We begin with a nanobody, a single-domain antibody of 125 residues, posed against a response regulator receiver protein from Sediminispirochaeta. Receiver domains of this family typically take up a phosphoryl group in bacterial signalling. Everything below, structures and binding outcomes alike, is computed; nothing was measured, and whether any of these designs really binds is unknown.

The target, possibly one domain of a longer protein: MQTFILVEPNELFRLGLTLLFRSVGCEVFPVSSGGAAVALMYSREFYDGILMNSNLRTGVNAADAVSMIRSFSQVPILLFDATFHVRPYDSFCCESMPF

The starting nanobody, numbered sequentially along the chain: QVQLQESGGGLVQAGGSLRLSCAASGRTFSIVAMGWFRQAPGKEREFVAAIWRRIDFTKYVDSVKGRFTISRDNSKNTVYLEMNSLKPEDTAVYYCGALEDLELDFTKPEDIDYWGQGTQVTVSS

Predicted structure:
Amino acid sequence: MQTFILVEPNELFRLGLTLLFRSVGCEVFPVSSGGAAVALMYSREFYDGILMNSNLRTGVNAADAVSMIRSFSQVPILLFDATFHVRPYDSFCCESMPF
Amino acid sequence: QVQLQESGGGLVQAGGSLRLSCAASGRTFSIVAMGWFRQAPGKEREFVAAIWRRIDFTKYVDSVKGRFTISRDNSKNTVYLEMNSLKPEDTAVYYCGALEDLELDFTKPEDIDYWGQGTQVTVSS
Repeated sequence: MQTFILVEPNELFRLGLTLLFRSVGCEVFPVSSGGAAVALMYSREFYDGILMNSNLRTGVNAADAVSMIRSFSQVPILLFDATFHVRPYDSFCCESMPF
Repeated sequence: QVQLQESGGGLVQAGGSLRLSCAASGRTFSIVAMGWFRQAPGKEREFVAAIWRRIDFTKYVDSVKGRFTISRDNSKNTVYLEMNSLKPEDTAVYYCGALEDLELDFTKPEDIDYWGQGTQVTVSS
């Protein structure tokens, strides 16, 4: 089972993405901010990846959130935008992602 | 309850250096980030620099990048601001702040949970 953190500020979009990924057998831990994603990384041993909206409207921005995570983890990170366009961060693609 | 005590302010000539300190006491385990704001007369309090306590992450306002360095000494619950190449426009009261909420950024004064009393920095030409 693949396990992901989902960082999405919009409540309805966050719920929809969570349900979508769970319907295909993924374990998803949804959060609304980059800071909350960092907190989850501290409280758990392992995640297969992080799915993060590239536009975080509150708290630290996506670039800062990635920098925070990279200070202690090499977990794969996939950035997407509000229109659901997906881009690997730093040309980084998660091998365990379906795509 | 957290108390913050600043020190190290003073008068310095342009091009000079100062080192500010901020010691935290009380229930400090809940603090996730500490840092500095400054307020010049007639202006709003503005973000200067911040350092997160448990991760290797620092943040600066663009106008001080390359001149100011924030650091921490976790054994003393203290953060430092090394200010080099000081300019008259750096003249302000410098306030230490502490943040408890990981979901917030250290850039907005209204989000800061605890404040020090401030220390004056004056840079003369």

The nanobody sits on the target with two of its loops, CDR2 and CDR3. CDR2 covers a largely helical surface. Its W52, I55 and F57 all rest against the target's M68; I55 also reaches the target's F72, and F57 the target's D64 and S67. Beside them, the binder's R54 lies against the target's Y42, and its K59 forms a salt bridge with the target's D64. CDR3 covers the neighbouring patch: L102 against the target's G35 and A39, E103 against S33, and D105 against G59 and V60. One feature looks awkward, because the binder's D105 is negatively charged and lies close to the target's D64, which is negative too. Each variant below is built on the running best and compared with it.

The first variant carries R54P, F57Y and E103Q. The thing to know about this trio is that it is predicted to weaken the interaction with the target severely, so the starting design remains the running best. Before the change, the binder's R54 covers the target's Y42, F57 covers D64, S67 and M68, and E103 touches S33. Afterwards the model settles on no reliable position for any of the three. One plausible factor is that proline is much smaller than arginine and carries no charge, but the three mutations came together and the blame can't be divided.

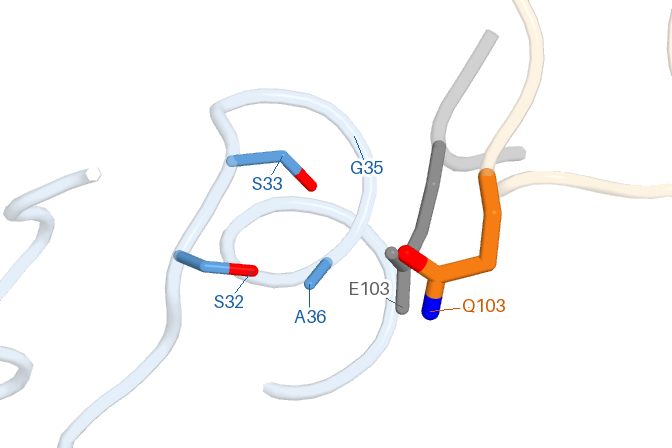
Close-up of E103Q laid onto the earlier design's pose, with the old side chain gray, the new one orange and the target's S32, S33, G35 and A36 blue. The close-ups each come from a single predicted structure, whose polar contacts are dashed; the discussion ignores those that don't recur across predictions.

Next come I55P and F57W. Taken as a pair, this variant may well bind the target as tightly as the running best, by prediction, and the running best doesn't change. The binder's P55 keeps the contacts with the target's M68 and F72 and adds V38 and Y42. W57 keeps F57's contacts with D64, S67 and M68 and adds a hydrogen bond to S67. Both new residues are still largely nonpolar, which probably helps them stay on this surface. The extra contacts bring no predicted gain, a reminder that counting contacts is not the same as ranking binders.

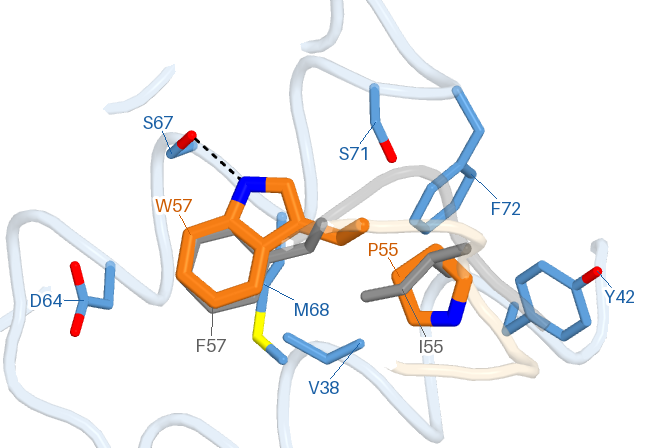
Close-up of I55P and F57W, with the target's V38, Y42, D64, S67, M68, S71 and F72.

The following variant combines F57D with L102V. In silico, its affinity declines greatly relative to the running best, which stays in place. The binder's F57 had been lying against the target's D64, S67 and M68, and L102 against G35 and A39; neither replacement gets a dependable position in the model. The likely problem at 57 is charge: aspartate trades a large aromatic ring for a negative group beside the target's own negative D64. What L102V contributes can't be told from this pair.

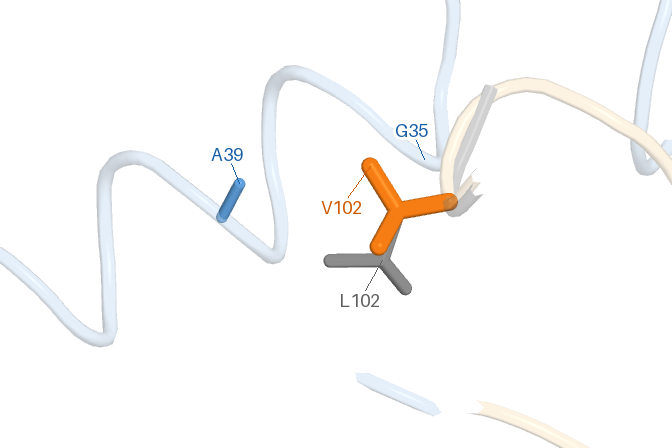
Close-up of L102V laid onto the earlier design's pose, with the target's G35 and A39.

Now F57W returns, this time with K59N. In our computational screen, this pair is predicted to weaken binding, a plain decline rather than a collapse, and the running best is kept. The binder's K59 is the positive partner in the salt bridge with the target's D64, and asparagine has no charge to offer in its place. That loss is a reasonable suspect, since F57W held level in its earlier pairing. The new contacts themselves are too uncertain to read.

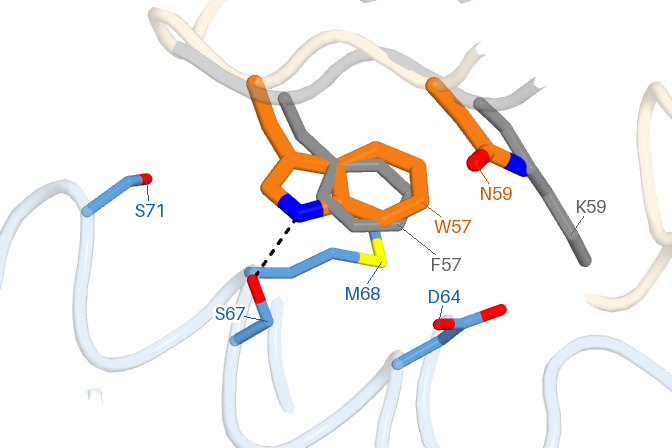
Close-up of F57W and K59N, with the target's D64, S67, M68 and S71.

R54K and F57L are tried together. The thing to know about this pair is that it is predicted to weaken the interaction with the target by a wide margin; the running best stands. Lysine keeps the positive charge of the binder's R54, which had been resting on the target's Y42. Leucine keeps the greasy character of F57 but not its aromatic ring, and that ring may matter over the target's D64, S67 and M68. With no trustworthy placement for either new side chain, this remains a guess.

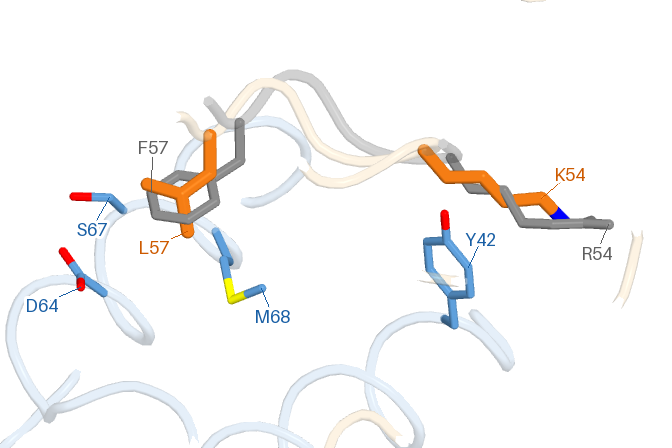
Close-up of R54K and F57L, with the target's Y42, D64, S67 and M68.

Another variant brings D56K, F57Y and D105R. Taken as a whole, it may well bind the target far less tightly than the running best, according to the prediction, and it is not carried forward. In the running best, the binder's D56 makes only marginal contact with the target's S71, while D105 lies against G59 and V60, near the like-charged D64. Swapping D105 for a positive arginine would remove that clash of charges, yet the variant still falls steeply. Arginine is also much bulkier than aspartate, which may be part of the trouble, but no interface is resolved well enough to check.

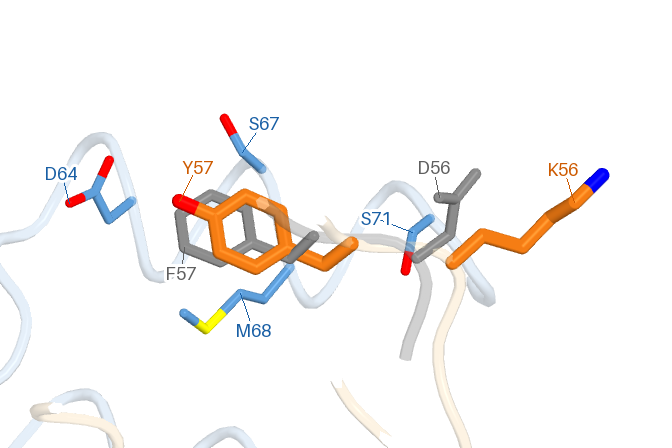
Close-up of D56K and F57Y, with the target's D64, S67, M68 and S71.

I55M and E103Y form the next pair. In silico, this variant's affinity drops far below that of the running best, which is retained. The binder's I55 touches the target's M68 and F72, and methionine is nonpolar too, so polarity alone doesn't explain the fall. At 103, tyrosine replaces a negative side chain with a bulky, uncharged one next to the target's small S33. That seems the more suspicious change, though the model leaves both residues without a clear position and the pair can't be separated.

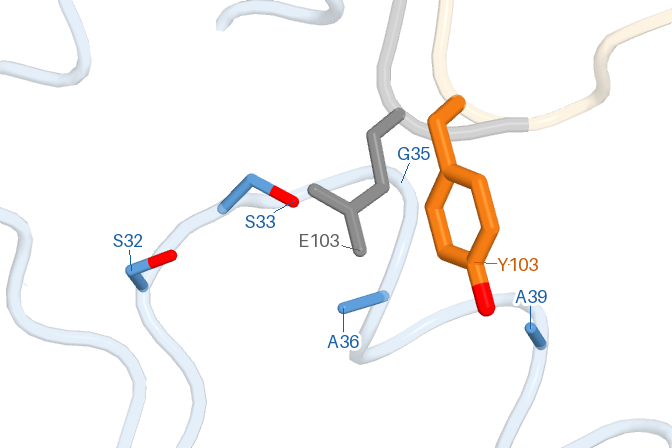
Close-up of E103Y, with the target's S32, S33, G35, A36 and A39.

F57W appears again, now with E100L and L102V. In our computational screen, this trio is predicted to strengthen binding, a plain improvement, and it becomes the running best. The binder's W57 again covers the target's D64, S67 and M68 and hydrogen-bonds to S67. V102 stays on G35 and exchanges A39 for A36. Nearby, I55 now reaches V38, E103 hydrogen-bonds to both S32 and S33, and D105 is no longer flagged as a like charge close to D64. L100, like E100 before it, has no steady contact with the target. The broader set of contacts fits the gain, but no single mutation can claim it.

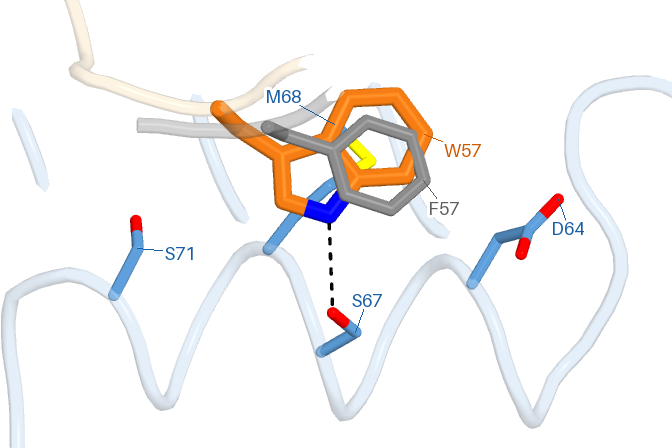
Close-up of F57W, with the target's D64, S67, M68 and S71.

From this new running best, the next variant makes W57F and V102G. The thing to know about the pair is that it is predicted to leave the interaction with the target about as it was, so the running best stays. The binder's F57 keeps the contacts with the target's D64, S67 and M68 but gives up the hydrogen bond to S67. G102, with no side chain to speak of, only grazes G35. K59 no longer lies against D64, E103 loses its bond to S32, and D105 is again a like charge near D64. These look like losses, and the contacts don't explain why the prediction holds level.

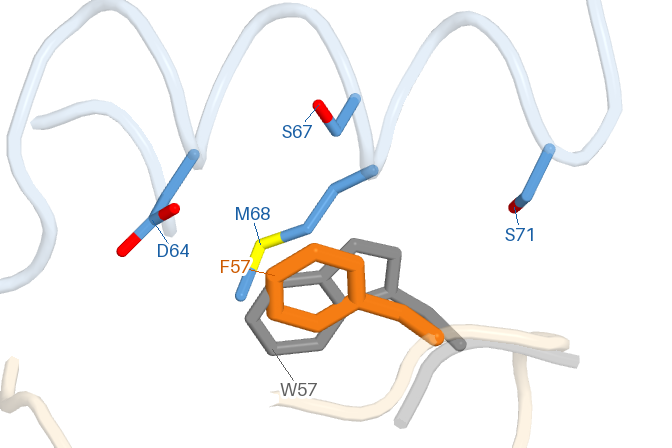
Close-up of W57F, with the target's D64, S67, M68 and S71.

E103D and D105N come next, both in CDR3. Taken as a pair, this variant may well bind the target more tightly than the running best, by prediction, and it takes over that role. The binder's D103 keeps a hydrogen bond to the target's S33 and also lies against it, though the bond to S32 is gone. N105 still rests on G59 and V60, and its side chain now hydrogen-bonds to the backbone of G59. Asparagine is also neutral, so it removes a negative charge from the neighbourhood of the target's D64, a likely advantage. How much each mutation contributes is unknown.

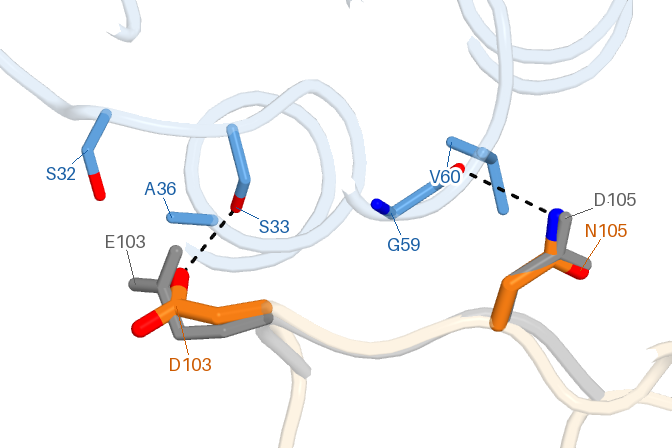
Close-up of E103D and D105N, with the target's S32, S33, A36, G59 and V60.

Back in CDR2, the next variant has R54N and D56E. In silico, its affinity declines relative to the running best, plainly but not drastically, and it is set aside. Here the contacts look almost unchanged: the binder's N54 still lies against the target's Y42, and E56, like D56, scarcely meets S71. Asparagine is shorter than arginine and uncharged, so it may cover Y42 less well, but the contact list doesn't show this.

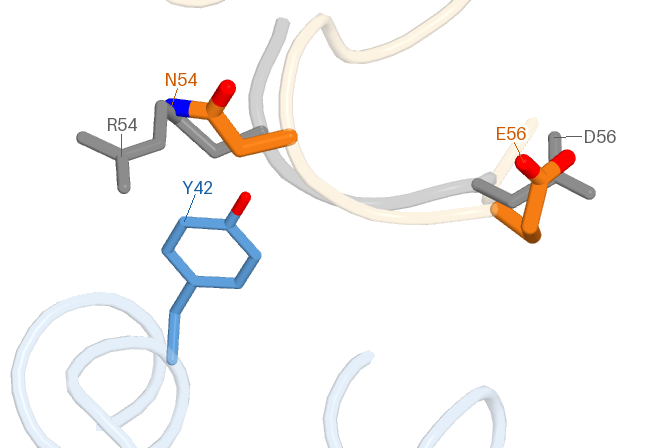
Close-up of R54N and D56E, with the target's Y42.

R54V, W57V and D103T are then made together. In our computational screen, this trio is predicted to weaken binding drastically, and the running best holds. The binder loses its arginine over the target's Y42, its tryptophan over D64, S67 and M68, and its acid beside S33. Valine is far smaller than tryptophan and has no aromatic ring, so a poorly filled surface at 57 is a fair inference. The model finds no convincing arrangement for the replacements.

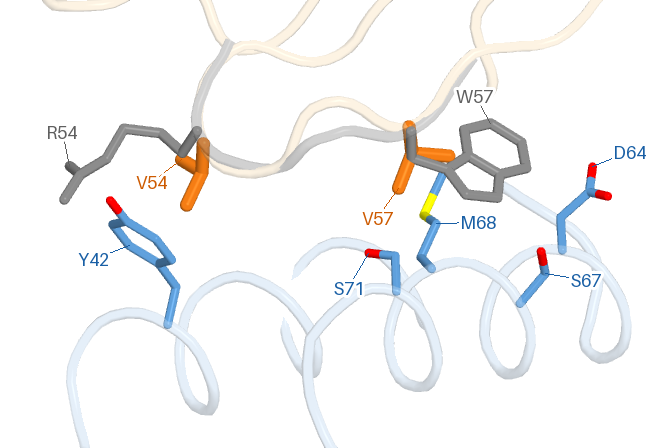
Close-up of R54V and W57V laid onto the earlier design's pose, with the target's Y42, D64, S67, M68 and S71.

I55V and D103K are up next. The thing to know about this pair is that it is predicted to weaken the interaction with the target very strongly; it isn't kept. Valine is a modest trim of the binder's I55, which lies against the target's V38, M68 and F72. D103K is the more radical mutation, reversing the charge of a side chain that hydrogen-bonds to S33. It is the likelier culprit, but the replacements have no reliable modelled contacts to confirm it.

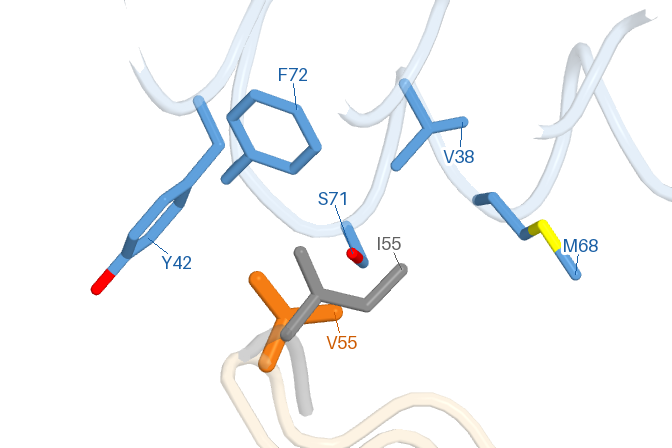
Close-up of I55V laid onto the earlier design's pose, with the target's V38, Y42, M68, S71 and F72.

I55V appears again, joined by D56K and D103S. Taken as a whole, this variant may well bind the target much less tightly than the running best, by prediction, and the running best is unchanged. Serine at 103 is polar but lacks the negative charge of the binder's D103, which may matter beside the target's S33. D56K reverses a charge at a residue that hardly meets S71. Since all three arrive together and none is placed with confidence, I55V can't be judged by itself.

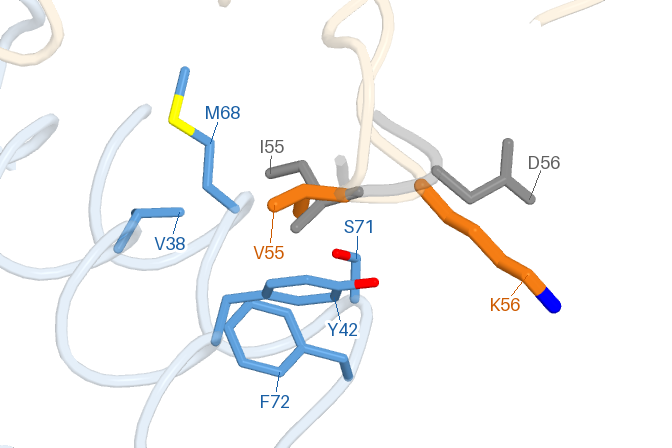
Close-up of I55V and D56K laid onto the earlier design's pose, with the target's V38, Y42, M68, S71 and F72.

The next pair is R54N and I55R. In silico, this variant's affinity falls far below the running best, which stays. The binder's I55 sits among the target's V38, M68 and F72, all nonpolar. Arginine puts a long, charged side chain there, a probable mismatch. R54N has also been part of a milder decline, so it may add to the damage. No dependable new contacts emerge.

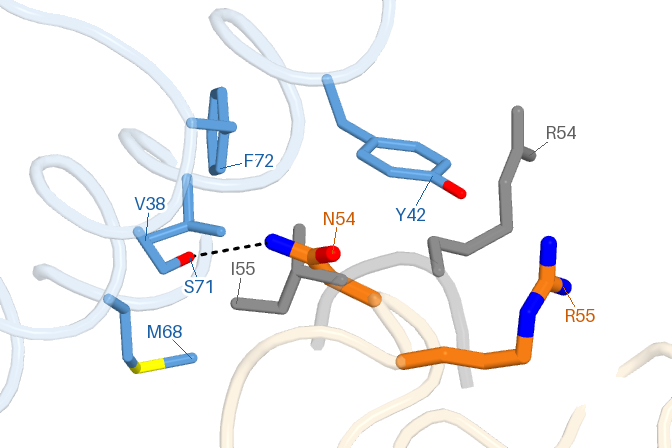
Close-up of R54N and I55R, with the target's V38, Y42, M68, S71 and F72.

R54S, D103L and N105H follow. In our computational screen, this trio is predicted to weaken binding severely, leaving the running best in place. Leucine can't replace the hydrogen bond that the binder's D103 side chain makes to the target's S33, a likely cost. The changes also remove R54 from Y42 and N105 from G59 and V60, and the model offers no firm position for what replaces them.

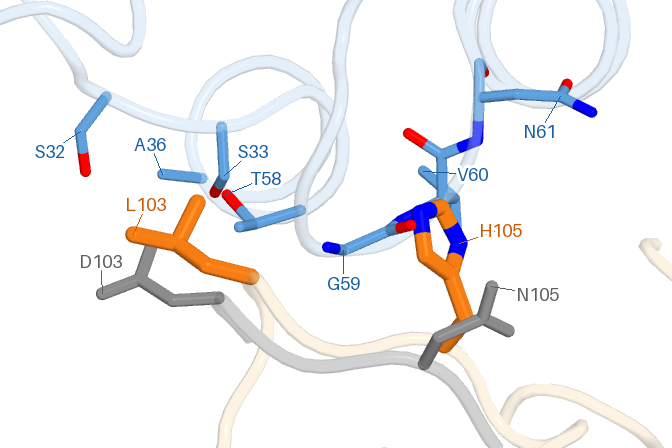
Close-up of D103L and N105H laid onto the earlier design's pose, with the target's S32, S33, A36, T58, G59, V60 and N61.

Now consider R54F, W57Y and L104Y. The thing to know about this trio is that it is predicted to weaken the interaction with the target by a large margin, so it is not adopted. This time the contacts can be read. The binder's F54 lies against the target's Y42 and hydrogen-bonds to it through its own backbone; I55 also reaches Y42, and N105 bonds to D64. But Y57 no longer covers D64 or bonds to S67, and contacts elsewhere with V38, A36 and S33 are lost. Y104, like L104, is marginal. Tyrosine is smaller than tryptophan, which may explain the thinner coverage at 57.

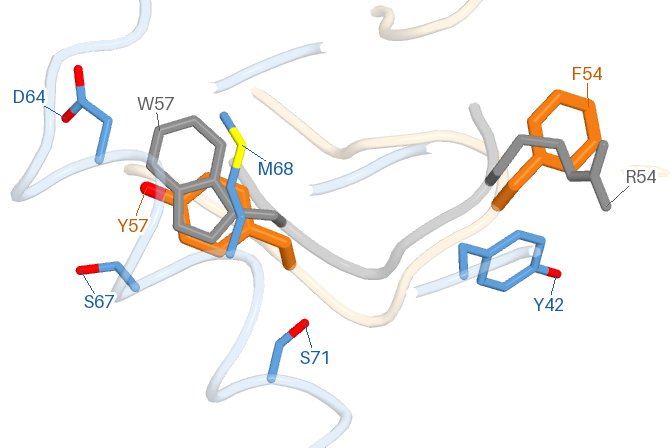
Close-up of R54F and W57Y, with the target's Y42, D64, S67, M68 and S71.

The last variant has W52Y and R53L. Taken as a pair, it may well bind the target more tightly than the running best, by prediction, and it becomes the new one. The binder's Y52 stays on the target's M68, as W52 did, and L53 has no steady contact, just like R53. The one listed gain is that I55 now also touches Y42. That fits the improvement but hardly accounts for it.

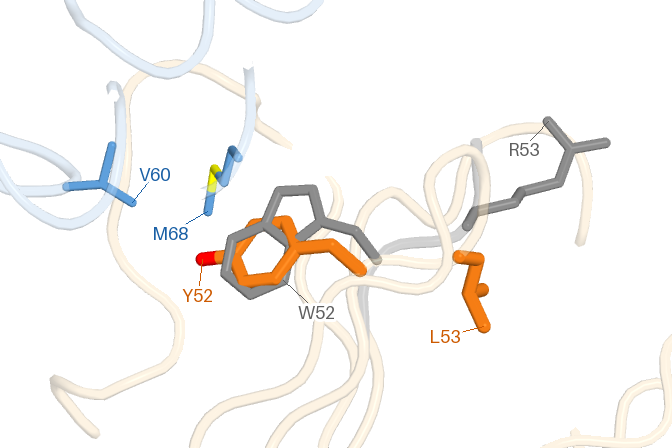
Close-up of W52Y and R53L, with the target's V60 and M68.

This last running best is the overall best, predicted to bind far better than the starting design. It differs by W52Y, R53L, F57W, E100L, L102V, E103D and D105N: QVQLQESGGGLVQAGGSLRLSCAASGRTFSIVAMGWFRQAPGKEREFVAAIYLRIDWTKYVDSVKGRFTISRDNSKNTVYLEMNSLKPEDTAVYYCGALLDVDLNFTKPEDIDYWGQGTQVTVSS

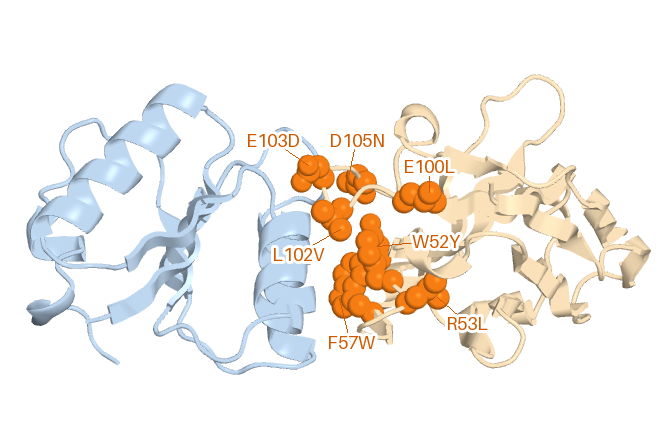
The whole final complex, with the target pale blue, the binder pale orange and the side chains that differ from the start shown as orange spheres.

What does this target want from a binder? The predictions favor a CDR2 that lays nonpolar and aromatic side chains over the helical surface around the target's M68. At 57, tryptophan is the best-supported choice and phenylalanine is workable; variants with tyrosine, leucine, valine or aspartate there all fell, though always in company. At 55, isoleucine serves well and proline held level once, while arginine looks risky. Position 52 accepts tryptophan or tyrosine. Arginine at 54, over the target's Y42, is worth keeping, since every variant that replaced it declined, again never alone. Lysine at 59 suits the target's negative D64, and giving it up is a likely loss.

In CDR3, the predictions favor a short acidic side chain at 103, beside the target's S33. Every uncharged or positive replacement there belonged to a variant that fell far. At 105, asparagine suits the G59 and V60 patch without adding negative charge near D64; the variants with arginine or histidine did badly. A small residue is enough at 102, where valine belongs to the best design and glycine held level. Above all, avoid placing negative charge near D64, charged groups among the nonpolar residues, or small side chains where the aromatic at 57 belongs. These are lessons from predictions, and mostly from mutations made together, so they are best treated as starting points for testing one change at a time.